# Editing an antibody Fv against an Actinomycetota nuclease

The target is a nuclease from an Actinomycetota bacterium, possibly just one domain of it.

Target sequence: MMTKASAGLLMPSESDSPFTTFTWTGAARRPLTTARLLELTGHTPDTVVEVVDLQHFFRNVAYRQPWHDRQQARDVRKFERLLRVIERHLTDVQVYRVGTVRIDAYLVGRCGNDLTGLQTVLIET

Starting Fv, numbered sequentially along each chain: VH: QVQLVESGGGVVQPGRSLRLSCASSGFTSSKYLAHWVRQPPGKGLEWVAFINPKGNVKYYSDSVKGRFTISRDNSKNTVYLQMNSLRAEDTALYYCARMRYSPFSPNEKSYWGQGTLVTVSS VL: EIVLTQSPSSLSASVQDRVTITCRASQVVRFFLAWFQQKPGKAPKLLIYAASYLQSGVPSRFRGSGSGTDFTLTISSLQPEDFATYYCQQYAAAPFTFGGGTKVDIK

Structure prediction before any mutation:
């Protein structure tokens, strides 16, 4: 469901990036700390992590806004659908922005005993 | 660092034209939207015009529609405001503001210039 | 056009007072609301974006709240450097209007 909803959709930044799905089997049995997030994702323990909520992460793409160009305006419906699919299938969703300049963004939610969600890349220079 | 400098203001008679410039350095101009915001002496802020990063979406306040044109040249890191048919009520300090609304960047990328004064009087 | 009504238009307060400024929109703006601080002779400075998110480098005594049409800027303990005029701005729809401003004077 999330794979289909995100297919062909690019998260805009200085270089637009696709979404990919992930599952960390059994990982929801303990609270997710930033240290554990870094371990699960293969980042060094001193990597900067910023946590934001799902609505804030999508604030510029999932709501029609006057500054949108024609492509951004067309993509709003796709991002709205992606948000609905995420919210339907996952609980307690948080977005982990890992790193600086090149930011790996992990949209992590709970599905039973598993942590699962989407990842993308943001370029911020 | 980041620099943002407005220029082109001055004293002109009603009906004349001025072109304001907003030159920037220290950031990638083509990633930033821009506003012109004016402030008449002793008064509040009034939004004037908007241009998106690509330059293909523009908006104007009703008070300037048809008289003012916002434009940009990203190769020169510059945003412009062409002001035609100037009126006394256009007298103000004109600010250029550059902003980036990125889903993954704090809005720390909000830059304002010092303003350039436009005085329209006979 | 979305009209933003700020209240009060001016106020006087002492250092360490709690100050509250309101901004009411004539139409729903969701969370597309920003707060600016302007000191005399200076350009406006962004304090709060998306109604409640603190801009980098802004002291934590500043807090934005509200959504939809009713918004509040709170300064939890007023400092001497907070003497300024404060403006809200909506960016939900063009024209991207400002509120009329609130001048904060320190007694």
């Amino acid at each position: 469901m999330m794979t289909k909803a995100s297919a062909g959709l690019l998260m805009p930044s200085e270089s637009d990036s696709p979404f990919t799905t992930f599952t960390w089997t059994g990982a929801a049995r303990r609270p997710l700390t930033t240290a554990r997030l870094l371990e699960l994702t293969g980042h060094t323990p001193d990597t900067v992590v910023e946590v934001v909520d799902l609505q804030h992460f999508f604030r510029n793409v999932a709501y029609r806004q006057p500054w949108h160009d024609r492509q951004q305006a067309r993509d709003v419906r796709k991002f709205e659908r992606l948000l609905r699919v995420i919210e339907r299938h996952l609980t307690d969703v948080q977005v982990y922005r890992v790193g600086t300049v090149r930011i790996d963004a992990y949209l992590v939610g709970r599905c039973g005993n598993d942590l699962t969600g989407l990842q993308t890349v943001l370029i911020e220079t | 660092q980041v620099q943002l400098v407005e220029s082109g203001g001055g004293v002109v008679q009603p009906g004349r034209s001025l072109r304001l410039s907003c030159a920037s350095s220290g950031f990638t101009s083509s990633k930033y939207l821009a506003h012109w915001v004016r402030q008449p002496p002793g008064k509040g802020l009034e939004w004037v015009a908007f241009i998106n990063p690509k330059g293909n979406v523009k908006y104007y306040s009703d008070s300037v529609k048809g008289r003012f044109t916002i434009s940009r040249d990203n190769s020169k890191n510059t945003v412009y405001l062409q002001m035609n048919s100037l009126r006394a009520e256009d007298t103000a300090l004109y600010y250029c503001a550059r902003m980036r609304y990125s889903p993954f960047s704090p809005n720390e990328k909000s830059y304002w210039g010092q303003g350039t004064l436009v005085t329209v009087s006979s | 056009e979305i009209v933003l009504t700020q209240s009060p238009s001016s106020l006087s307060a002492s250092v360490q007072d709690r100050v509250t400024i309101t901004c009411r929109a004539s139409q729903v703006v969701r969370f597309f609301l920003a707060w600016f601080q302007q000191k005399p002779g200076k350009a406006p400075k962004l304090l709060i974006y998306a109604a409640s998110y603190l801009q980098s480098g802004v002291p934590s005594r500043f807090r934005g709240s509200g959504s939809g049409t009713d918004f509040t800027l709170t300064i939890s303990s007023l400092q001497p450097e907070d003497f300024a005029t404060y403006y809200c701005q909506q960016y939900a729809a063009a024209p991207f209007t400002f509120g009329g401003g609130t001048k904060v004077d320190i007694k």

None of these binders has been made or tested, so every structure and binding effect here is a prediction.

## 1. VH N52F

VH Asn52, in CDR-H2, only grazes target Trp67 and Asp69. Against the target, the N52F variant is predicted to perform far worse than the incumbent, which is the starting Fv. It has no reliable pose, so its contacts are unknown. A phenyl ring may be too bulky for the space beside target Trp67.

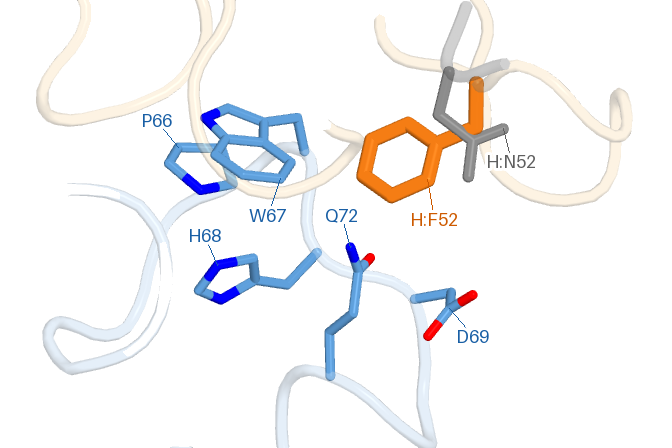
VH N52F laid onto the earlier pose, with the old side chain gray, the new one orange, and target Pro66, Trp67, His68, Asp69 and Gln72 blue. The close-ups each come from a single predicted structure, whose polar contacts are dashed; only those that persist from model to model count as bonds in the text.

## 2. VH F104M and VL Y53S

VH Phe104 in CDR-H3 rests against target Leu122 and hydrogen-bonds through its backbone to target Arg97. VL Tyr53 in CDR-L2 lies against target His56. With both replaced, predicted affinity is lowered relative to the incumbent. The binder cannot be placed with confidence. Losing aromatic packing is a plausible cause, but either edit could be responsible.

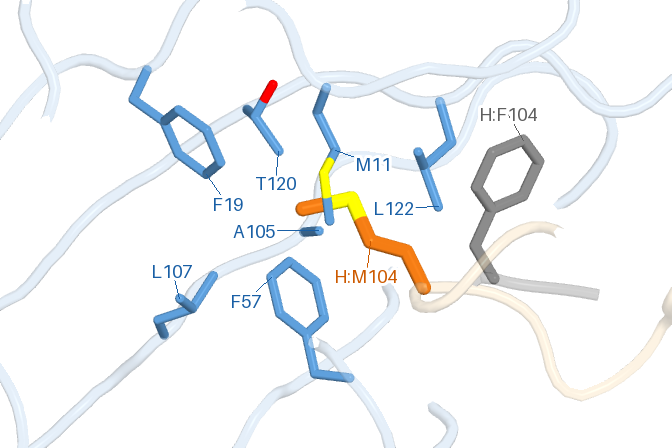
VH F104M, with target residues including Met11, Phe19, Phe57 and Leu122.

## 3. VL Y53R and VL A92G

VL Tyr53 contacts target His56, while VL Ala92 in CDR-L3 just reaches target Pro66. Here's the takeaway for this pair: predicted binding deteriorates. No dependable pose emerges. Arginine, like serine, may be a poor substitute for a ring against histidine, although glycine could also loosen CDR-L3.

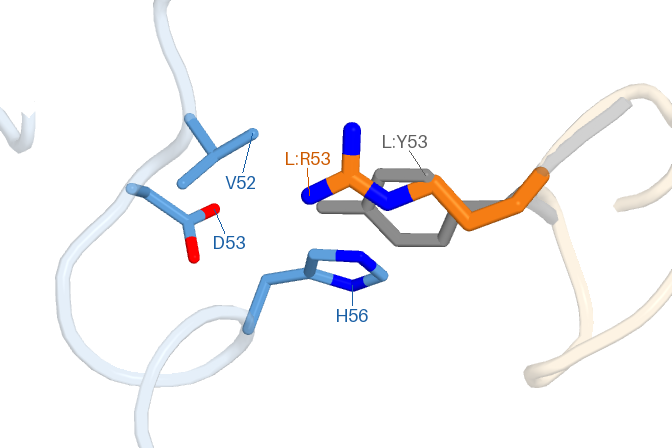
VL Y53R laid onto the earlier pose, with target Val52, Asp53 and His56.

## 4. VH P106K and VL Y49W

VH Pro106 in CDR-H3 brushes target Glu50, and the framework residue VL Tyr49 leans on target His56. This variant is expected to perform worse than the incumbent. Its pose is uncertain, so there is no evidence that lysine pairs with the nearby glutamate. The loop may need proline's rigidity, or tryptophan may crowd the histidine.

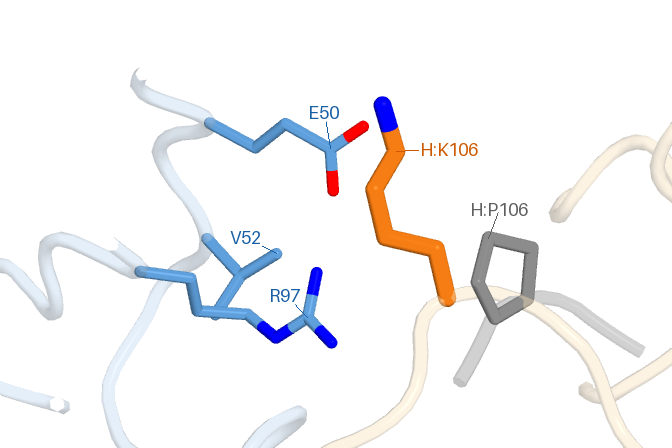
VH P106K, with target Glu50, Val52 and Arg97.

## 5. VL F31D

Consider F31D in CDR-L1, where VL Phe31 lies against target Arg59 and Tyr63. Relative to the incumbent, computed affinity is lowered. The aspartate makes no lasting contact, and neighbouring VL Phe32 also loses target Tyr63. An acid might look like a natural partner for arginine, but this patch seems to prefer a broad nonpolar face.

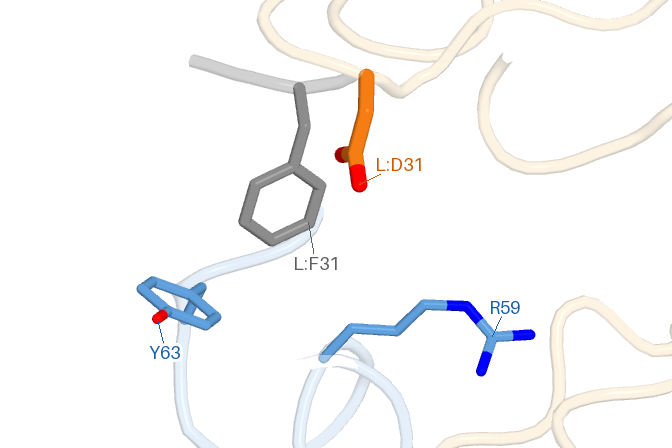
VL F31D, with target Arg59 and Tyr63.

## 6. VH Y59D and VH S105Y

VH Tyr59 in CDR-H2 sits against target Pro66 and hydrogen-bonds to its backbone. VH Ser105 in CDR-H3 makes backbone hydrogen bonds to target Arg59 and Glu124, and also packs against the latter. The takeaway here is that predicted binding improves, and both edits carry forward.

VH Asp59 has no stable contact, while VH Tyr105 keeps the bond to target Arg59 and the packing against Glu124. VH Val57 now meets target Trp67, and the VH Pro106 backbone bonds to target His56. Meanwhile, VH Arg100 loses target Glu14, and VH Pro103 loses its bond to target Arg59. The gain may come from the loops resettling, and neither edit can be credited alone.

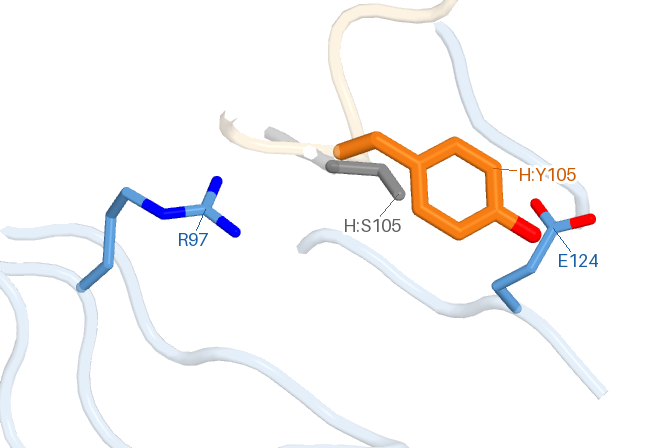
VH S105Y, with target Arg97 and Glu124.

## 7. VH Y101A

VH Tyr101 in CDR-H3 packs against target Trp67. Against the target, the Y101A variant is predicted to perform worse than the incumbent. Alanine still reaches the tryptophan, but a methyl group presumably covers much less of it than a ring does. Farther away, VL Tyr53 loses a hydrogen bond to target Asp53.

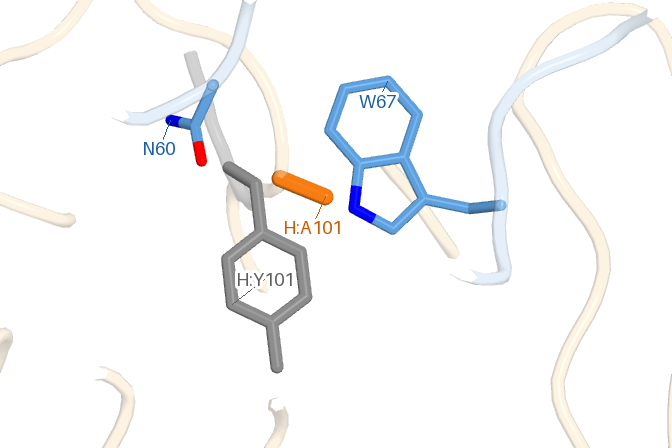
VH Y101A, with target Asn60 and Trp67.

## 8. VL R30Y and VL Y91R

Consider replacing VL Arg30, which rests on target Tyr63 from CDR-L1, and VL Tyr91, which skims target Gln65 and Pro66 from CDR-L3. Modelled affinity is lowered relative to the incumbent.

VL Tyr30 finds no steady partner, and VL Arg91 only grazes target Gln65. VH Arg100 regains its salt bridge to target Glu14, but the bridge from VH Glu108 to target Arg59 disappears, as do hydrogen bonds to target Asp53 and His56. The disturbance appears to spread well beyond the edited positions.

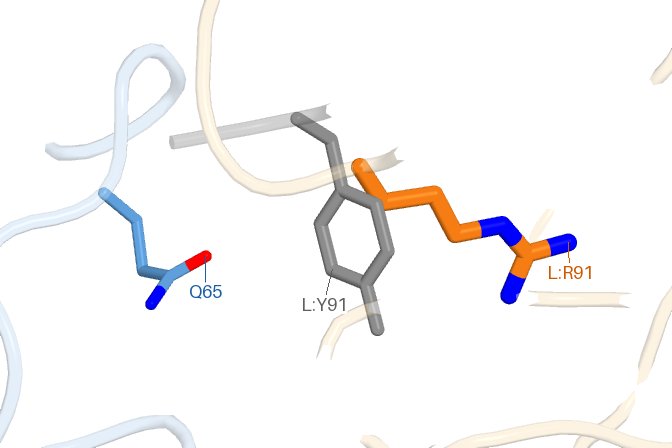
VL Y91R, with target Gln65.

## 9. VH T28D, VH E108P and VL A92G

VH Thr28 in CDR-H1 has no regular contact, VH Glu108 in CDR-H3 forms a salt bridge with target Arg59, and VL Ala92 brushes target Pro66. Here's the takeaway for the trio: predicted binding deteriorates sharply.

VH Pro108 cannot keep the bridge, while contacts at the other edited sites are unchanged. VH Pro106 also loses target His56 and Arg97, and VL Tyr49 comes off target His56. The new proline is the natural suspect, since it removes a charge and constrains the backbone, but this design does not isolate it.

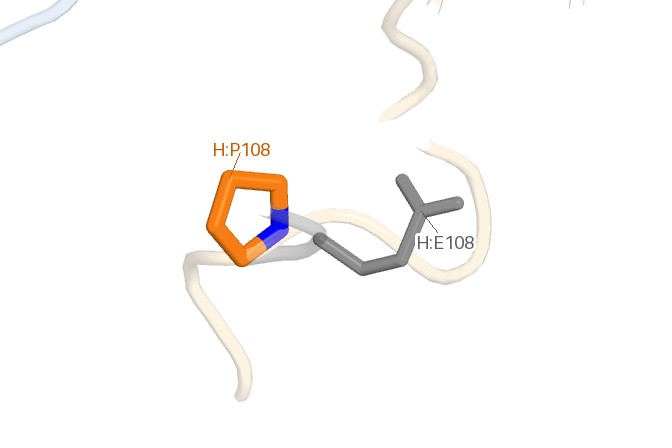
VH E108P, with the old binder laid onto the new pose and no target residue close enough to draw.

## 10. VH L33N, VH V57G and VH N107R

VH Leu33 in CDR-H1 and VH Val57 in CDR-H2 both contact target Trp67, and the valine also meets target Asp69. VH Asn107 in CDR-H3 lightly touches target Arg59. This variant is predicted to perform far worse than the incumbent. There is no trustworthy pose to inspect. Stripping nonpolar cover from the tryptophan is a likely cost, and the added arginine may be repelled by target Arg59.

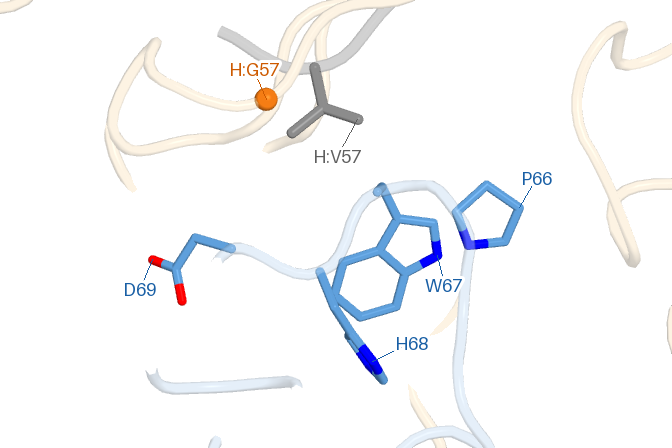
VH V57G, with target Pro66, Trp67, His68 and Asp69.

## 11. VL F31I

Consider F31I, with VL Phe31 now spanning target Gln55, Arg59 and Tyr63. Relative to the incumbent, predicted affinity is greatly lowered.

Isoleucine keeps only target Arg59. VL Phe32 loses target Tyr63, and VL Tyr49 and VH Pro106 lose contacts with target His56, although VH Lys31 gains packing against target Glu14. Together with F31D, this suggests that the position needs the ring's flat shape and reach as well as its hydrophobicity.

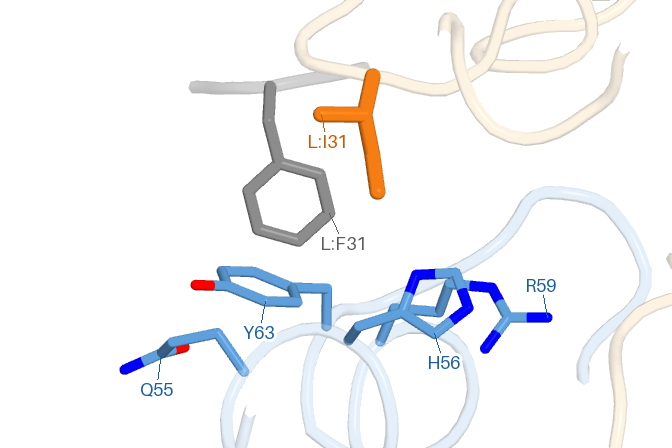
VL F31I, with target Gln55, His56, Arg59 and Tyr63.

## 12. VL A92M

VL Ala92 makes only glancing contact with target Pro66. The takeaway for A92M is that computed binding deteriorates. Methionine engages the proline no more closely. Elsewhere, VH Arg100 gains a salt bridge to target Glu14, and VH Tyr101 and VH Glu108 gain contacts with target Asn60. These contacts do not explain the decline.

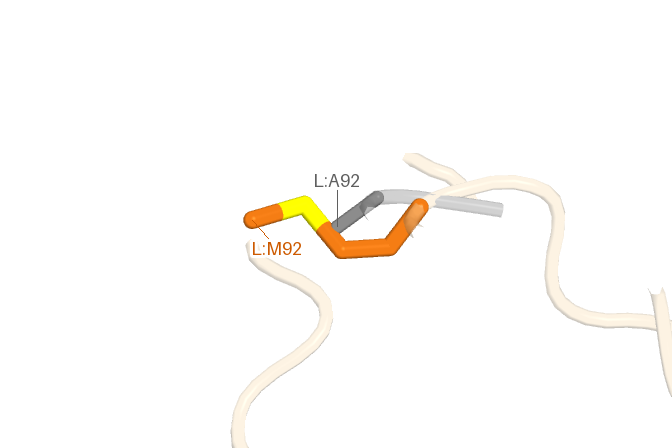
VL A92M, with no target residue close enough to draw.

## 13. VH T28D, VH N107H and VL F96L

VH Thr28 has no stable partner, VH Asn107 grazes target Arg59, and VL Phe96 in CDR-L3 presses against target Pro66. Against the target, this variant is predicted to perform better than the incumbent, and all three edits carry forward.

VH Asp28 still has no partner, VH His107 skims target Glu50 and Arg59, and VL Leu96 only brushes target Pro66. New hydrogen bonds link VH Asn52 to the target Trp67 backbone and VH Glu108 to target Asn60. The smaller leucine might let neighbouring loops seat better, but the individual contributions are unresolved.

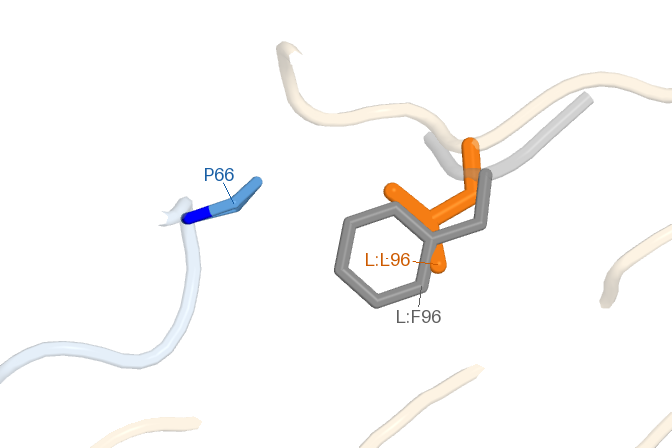
VL F96L, with target Pro66.

## 14. VH F104N

Consider F104N, where VH Phe104 contacts target Ser13, Leu122 and Glu124 and bonds through its backbone to target Arg97. Predicted affinity is neither appreciably raised nor lowered, so the incumbent stays.

Asparagine keeps those contacts and adds a hydrogen bond to the target Ile123 backbone, which may offset the lost nonpolar surface. A ring therefore looks optional here. That casts some suspicion on VL Y53S in design 2, though methionine was never tried alone.

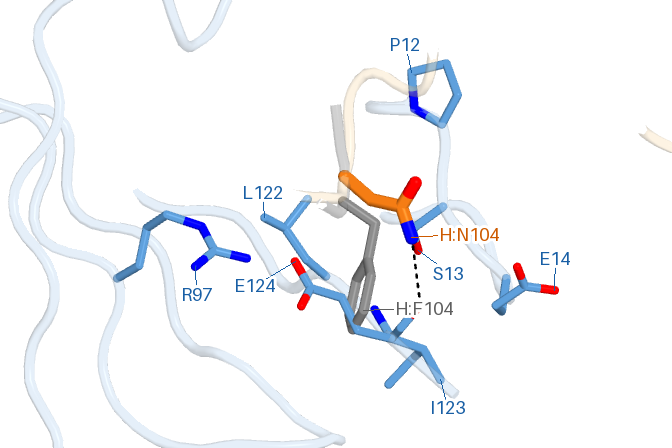
VH F104N, with target residues including Ser13, Arg97, Leu122, Ile123 and Glu124.

## 15. VH Y105S

This edit restores the starting serine in place of VH Tyr105, which rests on target Glu124 and makes a backbone hydrogen bond to target Arg59. Here's the takeaway for Y105S: predicted binding improves, making this the new incumbent.

Serine keeps the backbone bond and hydrogen-bonds to target Glu124, while VH Pro103 loses contact with target Val61. A small hydroxyl side chain probably suits the carboxylate better than a bulky ring. This hints that VH Y59D drove the gain in design 6, although the background has since changed.

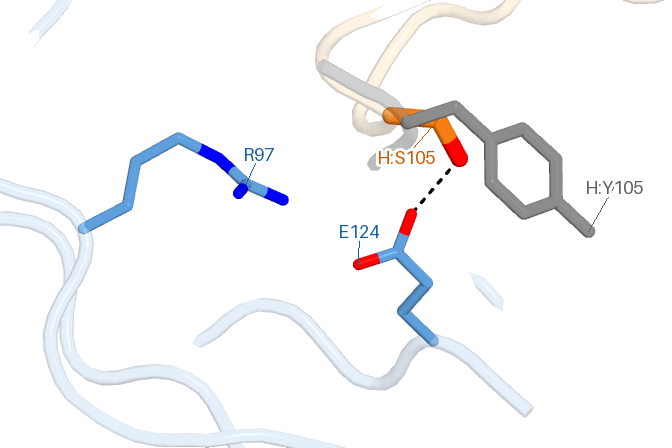
VH Y105S, with target Arg97 and Glu124.

## 16. VH H107R, VL A51G and VL L96F

VH His107 just reaches target Arg59, VL Ala51 in CDR-L2 has no persistent contact, and VL Leu96 grazes target Pro66. This variant is expected to perform worse than the incumbent.

VH Arg107 forms a salt bridge with target Glu50 but sits close to the like charge of target Arg97. VL Gly51 stays out of contact, and VL Phe96 packs against target Pro66 and Trp67. Elsewhere, the binder gains contacts with target Val52 and Gln65 and loses others with target Glu14, Gln55 and Asp69. Repulsion may outweigh the new bridge, though either VL edit could contribute.

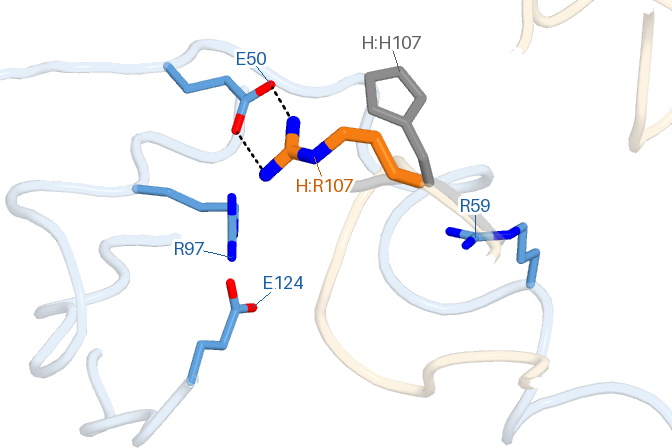
VH H107R, with target Glu50, Arg59, Arg97 and Glu124.

## 17. VH F50L, VH V57K and VL Y53Q

In CDR-H2, VH Phe50 covers target Pro66 and Trp67, and VH Val57 meets target Trp67 and Asp69. VL Tyr53 lies against target Asp53 and His56, hydrogen-bonding to target Asp53, Gln55 and the His56 backbone. With all three replaced, predicted affinity is greatly lowered relative to the incumbent.

VH Leu50 and VH Lys57 keep only target Trp67, and VL Gln53 keeps only packing against target His56. VH Asn52 loses its bond to the target Trp67 backbone. New VL contacts with target Gln65 and Pro66 apparently cannot make up for thinning both patches.

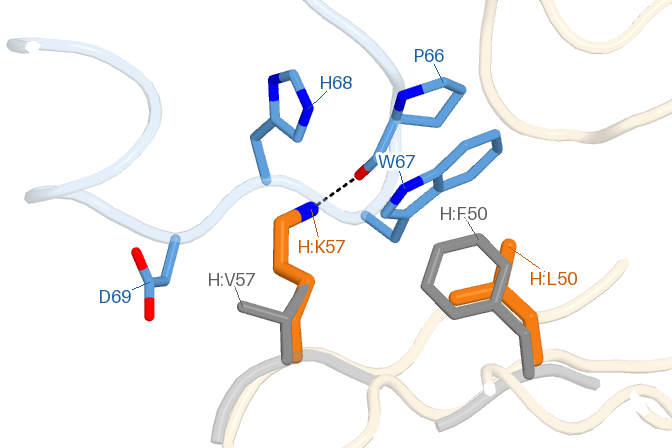
VH V57K and VH F50L, with target Pro66, Trp67, His68 and Asp69.

## The resulting Fv and what the target wants

The overall best is design 15, which is predicted to bind far better than the start. It carries VH T28D, VH Y59D, VH N107H and VL F96L, none of which was tried alone, and its interface is modelled with confidence.

Final sequence: VH: QVQLVESGGGVVQPGRSLRLSCASSGFDSSKYLAHWVRQPPGKGLEWVAFINPKGNVKDYSDSVKGRFTISRDNSKNTVYLQMNSLRAEDTALYYCARMRYSPFSPHEKSYWGQGTLVTVSS VL: EIVLTQSPSSLSASVQDRVTITCRASQVVRFFLAWFQQKPGKAPKLLIYAASYLQSGVPSRFRGSGSGTDFTLTISSLQPEDFATYYCQQYAAAPLTFGGGTKVDIK

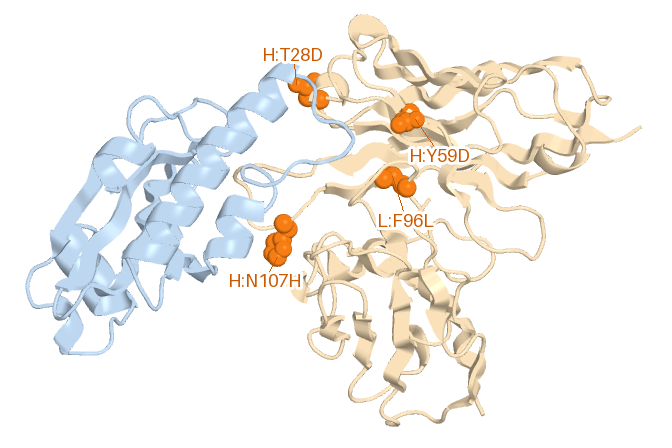
The whole final complex, with the target pale blue, the binder pale orange and side chains that differ from the start as orange spheres.

The predictions favor aromatic VL side chains along the target's stretch from Asp53 to Tyr63. VL Phe31 has the clearest support, since both aspartate and isoleucine fall short as single edits. VL Tyr49 and VL Tyr53 combine packing with hydrogen bonds around target His56 and look worth keeping, though that evidence comes from combined edits.

Around target Trp67, they favor nonpolar cover from VH Leu33, Phe50, Val57 and Tyr101, with the compact VH Asn52 bonding to its backbone.

In CDR-H3, backbone hydrogen bonds do much of the work. The predictions prefer serine to tyrosine at VH 105, accept phenylalanine or asparagine at VH 104, and appear to favor an acid at VH 108 opposite target Arg59.

They argue against phenylalanine at VH 52 and against removing the rings at VL 31 and VH 101. More tentatively, they also disfavor arginine at VH 107, adding proline at VH 108 and removing it at VH 106.